Side-chain substitutions in a minibinder against the RNA chaperone Hfq

A tyrosine on a β-strand of the bacterial RNA chaperone Hfq marks the site studied here, with a leucine beside it and an aspartate two residues along. A 79-residue minibinder lays its N-terminal loop against this strand through backbone hydrogen bonds, while its three helices meet the surrounding surface. None of the binders described has been made or tested, and all structures and binding effects are computed.

Target sequence: MSNERSLKVQDGYLNFLRRERIPVAVHFLTGMQLRGIVRGFDTYTFVLELEGTNKQVLIFKHSVLYIDPMRPVGDVVGKLMEETQQQEQARQAQQKQQQKQKRPQPKAEPARAE

Starting binder sequence: SEPRFSMPLMDDSEASIRLLERVAGSAAGAIAFIRRAVRRLVDDARRDPGATPEQRRRYIARVRAFGEQSEAQIRRLAQ

Modelled complex:
């Protein structure tokens, strides 16, 4: 099981791909790949619209080894990692100040398929 | 231009590792598969003209850490 930091980075990356309509190659654990555009996602899955078609497939995140953007996108992964680390450090500092105060646990919020 | 780094998505979940072992035929095969994937991602990052040297080094470290974590989990589940 991934930690919450890794899950937040993954969701941020998927949302970036969806929002910017980045063409991607999805590399599966089987060695297969599919190409397309991310149309939506939730905690466990995402929807890929296949290249050159109107077909959409539901993909379970844990069946995927990595996602390869097919054009330059910048260091989105590194930026997301830095942002998540800064949020964790800020949360820990706040916890030290206000240990008795209740706070809602943040939850990753899935994006819906289009 | 900008880098085009891939995002490793597989985690150390038992489901992901079990699937990989089934496809690869063995824990050793799964480890070899992970090592090939890591090598490809590292080589791609080294050839990426849009990355600064610091961006490249940081990404390669992340990919290697991903590979080490995956191999450790494969060995753990093979017990």
């Amino acid at each position: 099981m991934s930690n919450e930091r890794s899950l937040k980075v993954q969701d941020g990356y998927l949302n970036f791909l969806r929002r910017e309509r980045i063409p991607v190659a999805v590399h599966f654990l089987t060695g297969m790949q599919l190409r397309g555009i991310v149309r939506g996602f939730d905690t466990y899955t995402f929807v890929l619209e296949l290249e050159g078609t109107n077909k959409q497939v539901l993909i379970f995140k844990h069946s995927v080894l990595y996602i390869d953007p097919m054009r330059p996108v910048g260091d989105v992964v590194g930026k997301l990692m830095e942002e998540t680390q800064q949020q964790e450090q800020a949360r820990q500092a706040q916890q030290k100040q206000q240990q008795k105060q209740k706070r809602p646990q943040p939850k990753a919020e899935p994006a819906r398929a289009e | 231009s900008e880098p085009r780094f891939s995002m490793p998505l597989m985690d150390d979940s038992e489901a992901s590792i079990r699937l990989l072992e089934r496809v690869a035929g063995s824990a050793a095969g799964a480890i070899a598969f992970i090592r090939r994937a890591v090598r490809r991602l590292v080589d791609d990052a080294r050839r990426d003209p849009g990355a600064t040297p610091e961006q490249r080094r940081r990404y390669i470290a992340r990919v290697r850490a991903f590979g080490e974590q995956s191999e450790a989990q494969i060995r753990r589940l093979a017990q």

Each round makes one or two substitutions in the current lead, the best binder up to that point, and is judged against it.

1. Binding after R4V is predicted to be weaker. In the binder's loop, Arg4 forms a salt bridge with Hfq Asp68, hydrogen-bonds to the backbone of Hfq Pro69 and lies along the target as far as Pro72. Valine has neither the reach nor the charge for this, which probably explains the loss, although the variant cannot be placed reliably. The starting design remains the current lead.

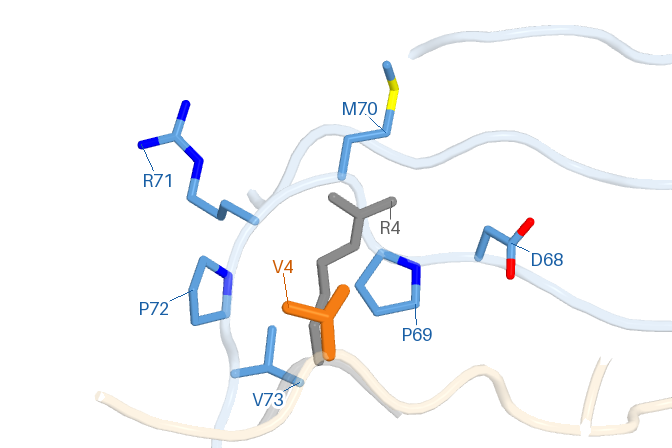
R4V, with the old side chain in gray, the new one in orange and Hfq residues Asp68 to Val73 in blue. In every panel, a dashed line is a polar contact in that particular model; some don't hold up in repeat predictions, and the text doesn't count them.

2. Given L19S and Q55R together, predicted binding drops. Leu19, in the binder's first helix, rests against Hfq Leu29 and Ser63, while Gln55, in the third, meets Hfq Asp75. Serine would give up a hydrophobic contact, but with no dependable model of the complex and two simultaneous changes, neither can be blamed alone. Both are discarded.

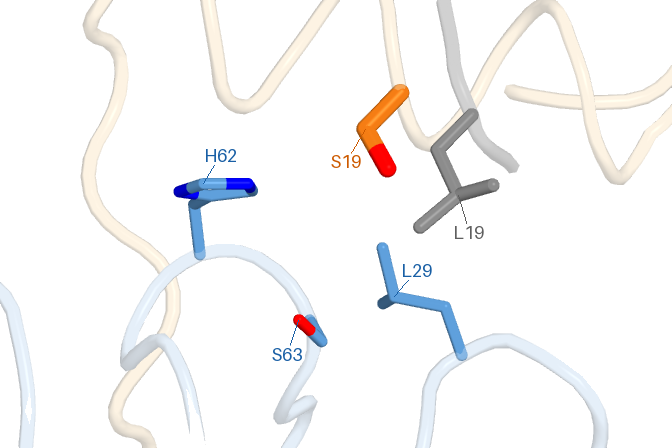
L19S beside Hfq Leu29, His62 and Ser63.

3. There is reason to expect that L9K makes binding much weaker. The binder's loop residue Leu9 nestles among Hfq Gln10, Lys61, Val64 and Ile67, and its backbone pairs with that of Hfq Leu65. The lysine variant has no well-defined position on the target, plausibly because a charge is costly to bury in this partly hydrophobic recess. Leucine stays.

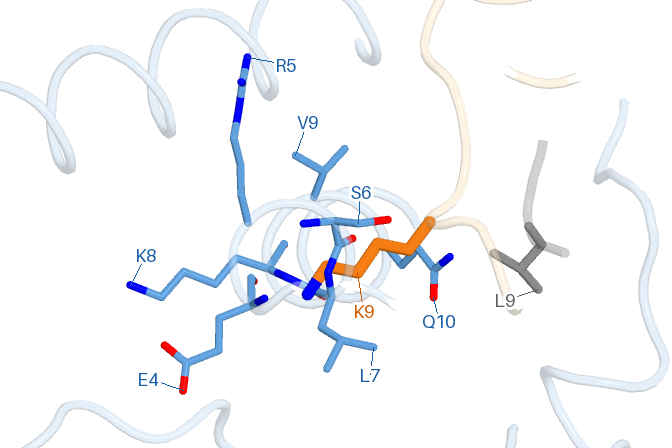
L9K, laid onto the earlier design's pose, with Hfq Glu4 to Gln10.

4. After L9W and R40I, the binder is predicted to show a large loss in affinity. Tryptophan may be too bulky for the recess that holds binder Leu9, and isoleucine cannot reproduce the hydrogen bond from Arg40, in the binder's second helix, to Hfq Tyr66. Either could be responsible, and the new contacts are uncertain. The pair is set aside.

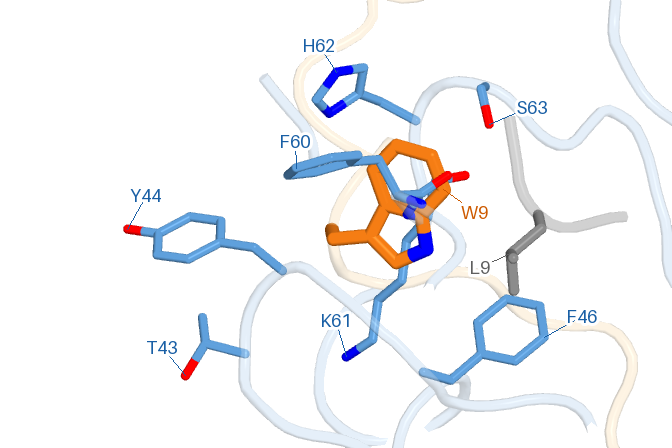
L9W, laid onto the earlier design's pose, near Hfq Tyr44, Phe46, Phe60 and Lys61.

5. With S13L and R62Q, the modelled binder is likely to be far looser than the current lead. Its loop residue Ser13 only grazes Hfq His62, whereas Arg62, in its third helix, lies against Hfq Val77 and Met81. A shorter, polar glutamine may cover that hydrophobic patch poorly, but the variant yields no trustworthy complex and the two effects cannot be separated. Neither is kept.

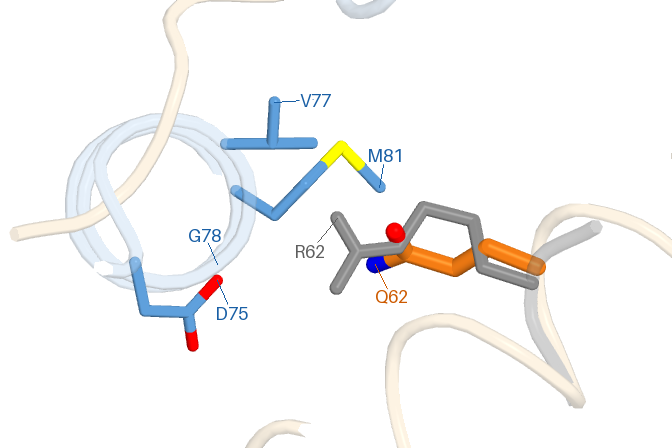
R62Q, laid onto the earlier design's pose, with Hfq Asp75, Val77, Gly78 and Met81.

6. Consider A37L: predicted affinity is neither appreciably raised nor lowered. Ala37, in the binder's second helix, scarcely reaches Hfq Leu65, and leucine engages both that residue and Hfq Tyr66. However, binder Leu41 loses its contact with the same tyrosine, and binder Met7 parts from Hfq Val9. The gains and losses seem to cancel, and alanine is retained.

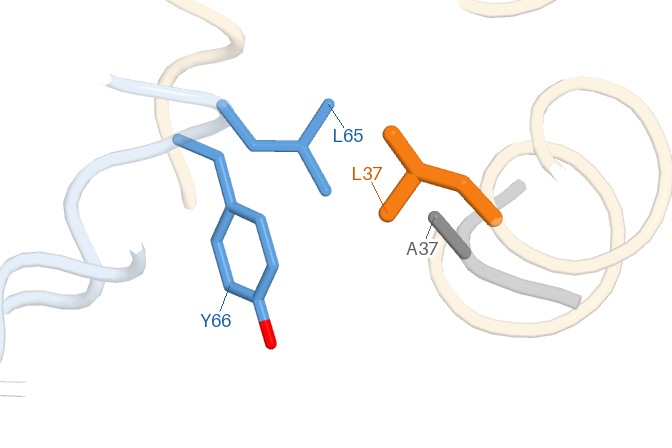
A37L beside Hfq Leu65 and Tyr66.

7. Binding after S6E is computed to be much weaker. Ser6, in the binder's loop, sits against Hfq Tyr66 and hydrogen-bonds to Hfq Asp68. Glutamate would bring a longer, negatively charged side chain next to that aspartate. Crowding and repulsion are both reasonable explanations, though the variant's placement is too uncertain to show either. It is rejected.

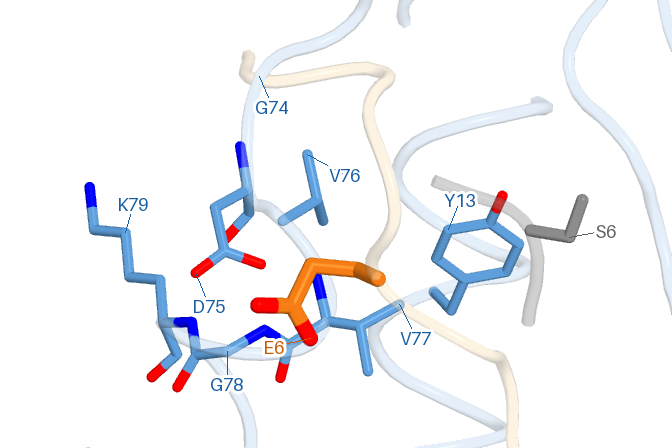
S6E, laid onto the earlier design's pose, with Hfq Tyr13 and Gly74 to Lys79.

8. Given S6A and M10L, predicted binding rises. Binder Ala6 still touches Hfq Tyr66 and Asp68, without serine's hydrogen bond. Further along the loop, Leu10 preserves methionine's contacts with Hfq Leu29 and Leu65 and its backbone bonds to Hfq Val64 and Leu65. Elsewhere, binder Pro3 parts from Hfq Asp75, and binder Ser16 loses a hydrogen bond to the backbone of Hfq His62. These contacts do not explain the gain, and neither substitution can be credited alone. Both enter the current lead.

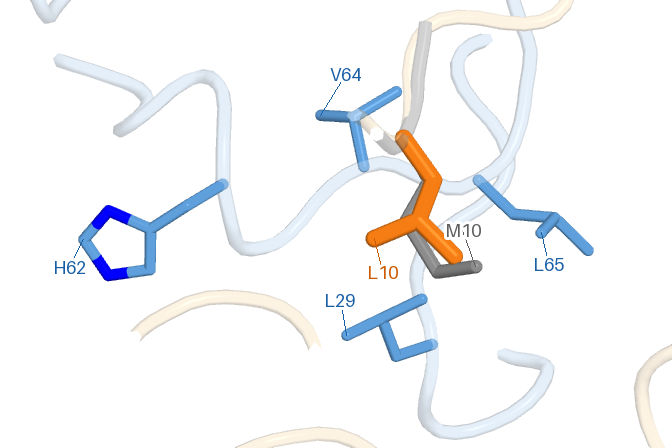
M10L among Hfq Leu29, His62, Val64 and Leu65.

9. A6L is expected to make binding much weaker. Leucine touches Hfq Tyr66 and Asp68 just as alanine does, but binder Arg4 loses its contact with Hfq Pro72. The visible change is small for so large a penalty. Together with the glutamate result, it suggests that a long side chain here keeps the loop from settling against the strand. Ala6 stays.

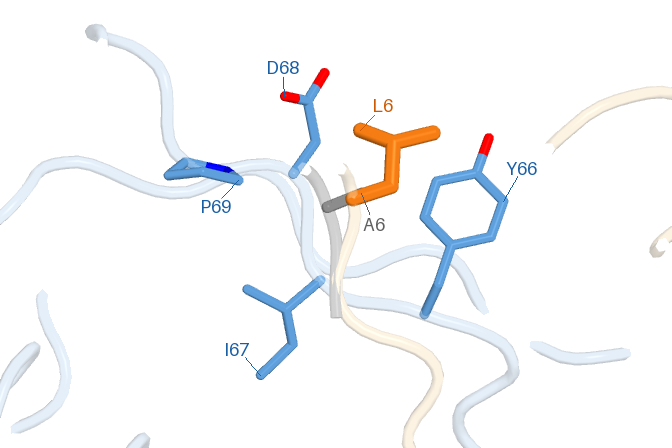
A6L alongside Hfq Tyr66, Ile67, Asp68 and Pro69.

10. After F66Y, the binder shows a loss in computed affinity. Its Phe66, in the third helix, makes only marginal contact with Hfq Leu65 in the current lead, and tyrosine makes no consistent contact with the target. The binder's loop actually gains contacts, from Pro3 and Phe5 to Hfq Asp75 and from the Phe5 backbone to Hfq Tyr13, so the interface offers little explanation. The added hydroxyl may be poorly accommodated, and phenylalanine is retained.

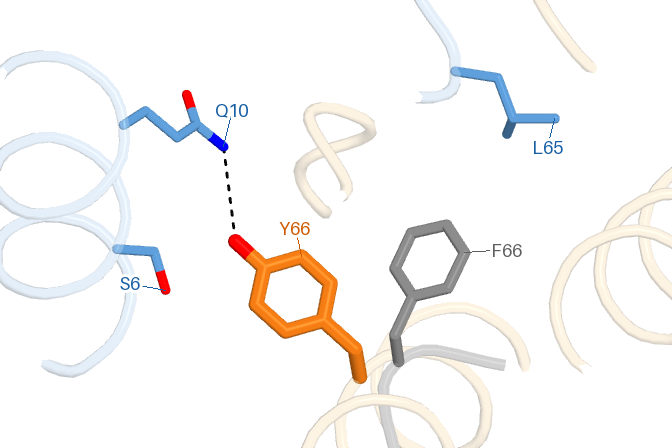
F66Y with Hfq Ser6, Gln10 and Leu65.

11. With F33V, the modelled binder is likely to be far tighter than the current lead. Phe33, in its second helix, presses against Hfq Leu29 and Leu65, which valine only brushes. Meanwhile, binder Val23 gains contact with Hfq Leu29, and binder Ala37 with Hfq Tyr66. One reading is that the ring acts as a wedge, and that its removal lets neighbouring side chains approach the target. Val33 is carried forward.

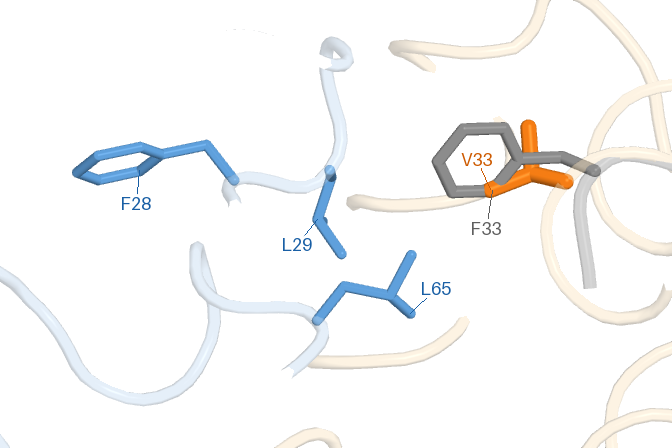
F33V near Hfq Phe28, Leu29 and Leu65.

12. Consider R62L, which leaves predicted affinity about where it is. In the current lead, Arg62 forms a salt bridge with Hfq Asp75 and covers Hfq Val77 and Met81; leucine keeps only the methionine contact. Binder Arg58 takes over the salt bridge and meets Hfq Gly78, while the backbone of binder Pro8 gains a hydrogen bond to Hfq Gln10. This compensation may account for the even result. The substitution is not adopted.

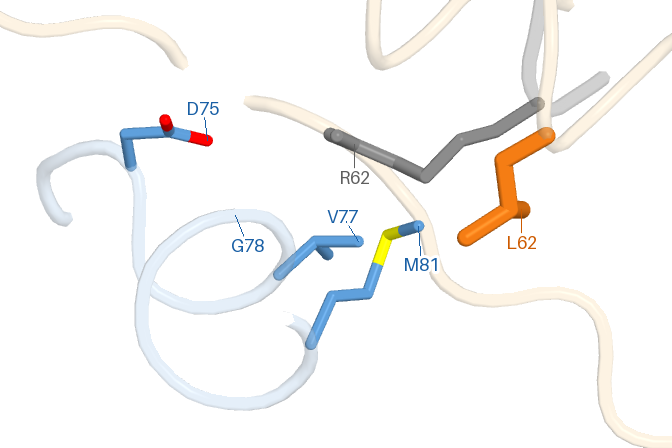
R62L with Hfq Asp75, Val77, Gly78 and Met81.

13. Binding after A6V is predicted to be much weaker. Binder Ala6 now contacts only Hfq Asp68, and valine adds Hfq Tyr66 and Ile67. On either side, however, binder Pro3 loses its backbone bond to Hfq Val73, and binder Leu9 loses its hydrogen bond to Hfq Gln10 and its contact with Hfq Lys61. Even modest extra bulk appears to displace the loop, so alanine remains.

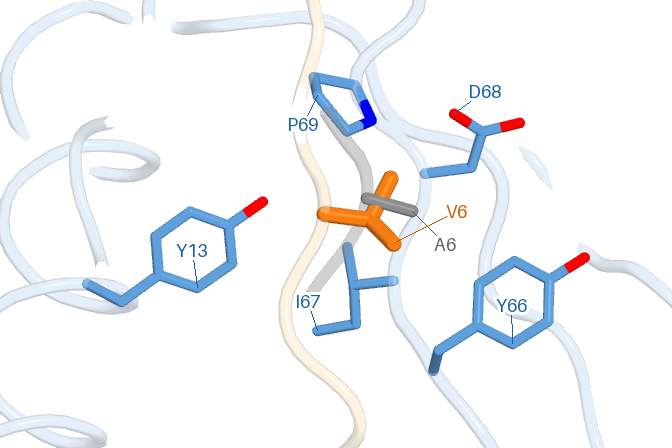
A6V with Hfq Tyr13 and Tyr66 to Pro69.

14. Given F5Y, computed binding drops sharply. The binder's loop residue Phe5 lightly touches Hfq Tyr13, Pro69 and Asp75. The tyrosine variant makes a backbone hydrogen bond to Hfq Tyr13, but the adjacent binder Arg4 loses its salt bridge to Hfq Asp68, its hydrogen bond to Hfq Pro69 and its contact with Hfq Pro72. The cost probably arises through this neighbour, and Phe5 is kept.

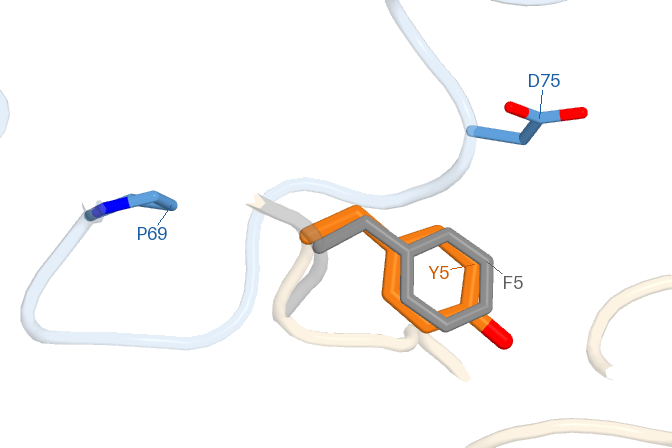
F5Y near Hfq Pro69 and Asp75.

15. There is reason to expect that P3Y with M7I makes binding much weaker. At binder position 3, backbone bonds to Hfq Val73 and Gly74 give way to glancing contacts. Binder Ile7 keeps methionine's backbone pairing with Hfq Ile67 and its contact with Hfq Tyr13, but no longer reaches Hfq Gln10 or Val77. Binder Glu2 also leaves Hfq Gly74, and binder Arg4 loses its salt bridge. Proline's rigidity and methionine's reach may both matter, though this round cannot separate them. Neither substitution is retained.

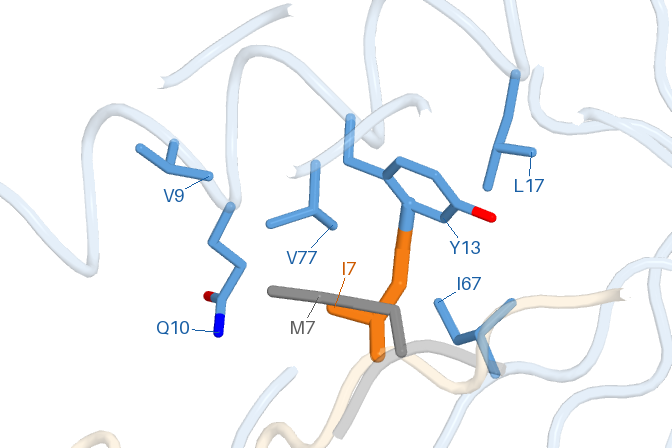
M7I among Hfq Val9, Gln10, Tyr13, Leu17, Ile67 and Val77.

16. After S16Y, predicted affinity is roughly at parity with the current lead. Ser16, in the binder's first helix, hardly meets Hfq His62, whereas tyrosine lies against Hfq Leu29 and His62 and hydrogen-bonds to the backbone of Hfq Val64. Binder Phe5 and Val33 gain contacts with Hfq Asp75 and Leu65, respectively. Perhaps offsetting this, binder Leu9 loses its hydrogen bond to Hfq Gln10, and binder Arg62 leaves Hfq Val77. Serine stays.

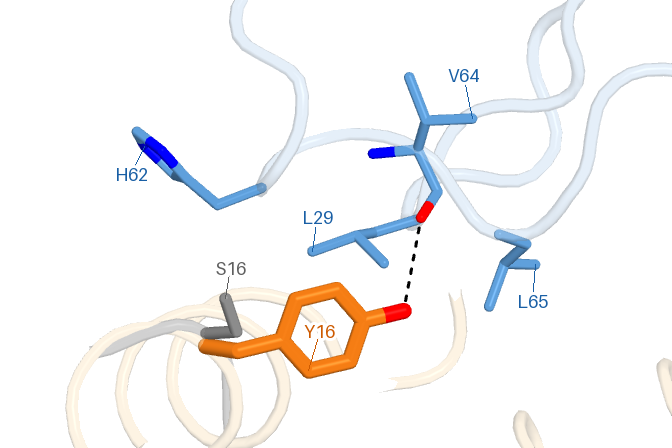
S16Y with Hfq Leu29, His62, Val64 and Leu65.

17. With R62F, the modelled binder is likely to be tighter than the current lead. Phenylalanine gives up the salt bridge to Hfq Asp75 but holds Hfq Val77 and Met81 and adds Hfq Met1. Binder Arg58 and Pro8 gain the same contacts as with R62L, so those alone are unlikely to explain the improvement. The ring's broader coverage of the hydrophobic patch is the more plausible cause, and Phe62 is adopted.

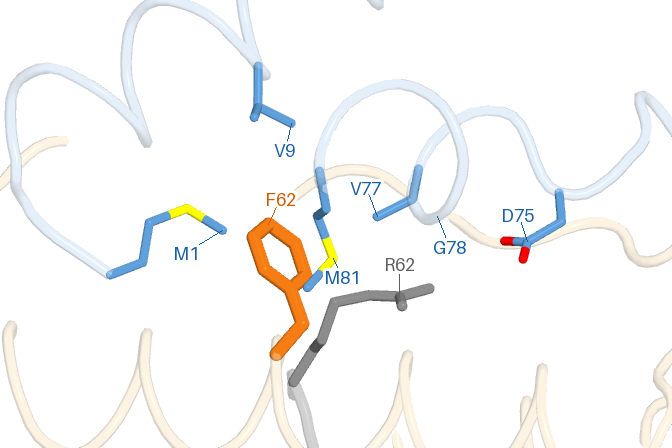
R62F with Hfq Met1, Val9, Asp75, Val77, Gly78 and Met81.

The best design overall carries S6A, M10L, F33V and R62F. Its interface is modelled with confidence, and it is predicted to bind far more strongly than the starting design.

Final binder sequence: SEPRFAMPLLDDSEASIRLLERVAGSAAGAIAVIRRAVRRLVDDARRDPGATPEQRRRYIAFVRAFGEQSEAQIRRLAQ

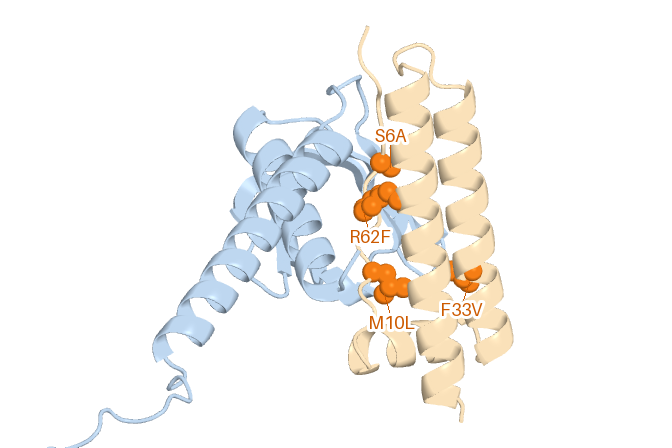
The whole final complex, with Hfq in pale blue, the binder in pale orange and the side chains that differ from the start as orange spheres.

The predictions favor a binder whose loop lies close along Hfq, pairing its backbone with the target's Val64, Leu65, Ile67, Val73 and Gly74. Within that loop, they favor arginine at position 4 to follow Hfq Pro69 to Pro72, a very small residue at position 6 opposite Hfq Asp68, and leucine at position 9 for the recess by Hfq Val64 and Ile67. Phenylalanine is preferred to tyrosine at binder position 5. Binder Pro3, Met7 and Leu10 are supported only by paired substitutions, as are Leu19 in the first helix and the preference for alanine over serine at position 6.

On the binder's helices, the favored hydrophobic side chain depends on what it faces: a compact valine at position 33, by Hfq Leu29 and Leu65, and an aromatic ring at position 62, over Hfq Met1, Val77 and Met81, with binder Arg58 pairing with Hfq Asp75 and Glu82. The predictions disfavor anything larger than serine at binder position 6, lysine at position 9 and an added ring hydroxyl at position 5 or 66. Larger residues at binder positions 16 and 37 add contacts without a predicted benefit, so each new contact is best weighed against what the rest of the interface gives up.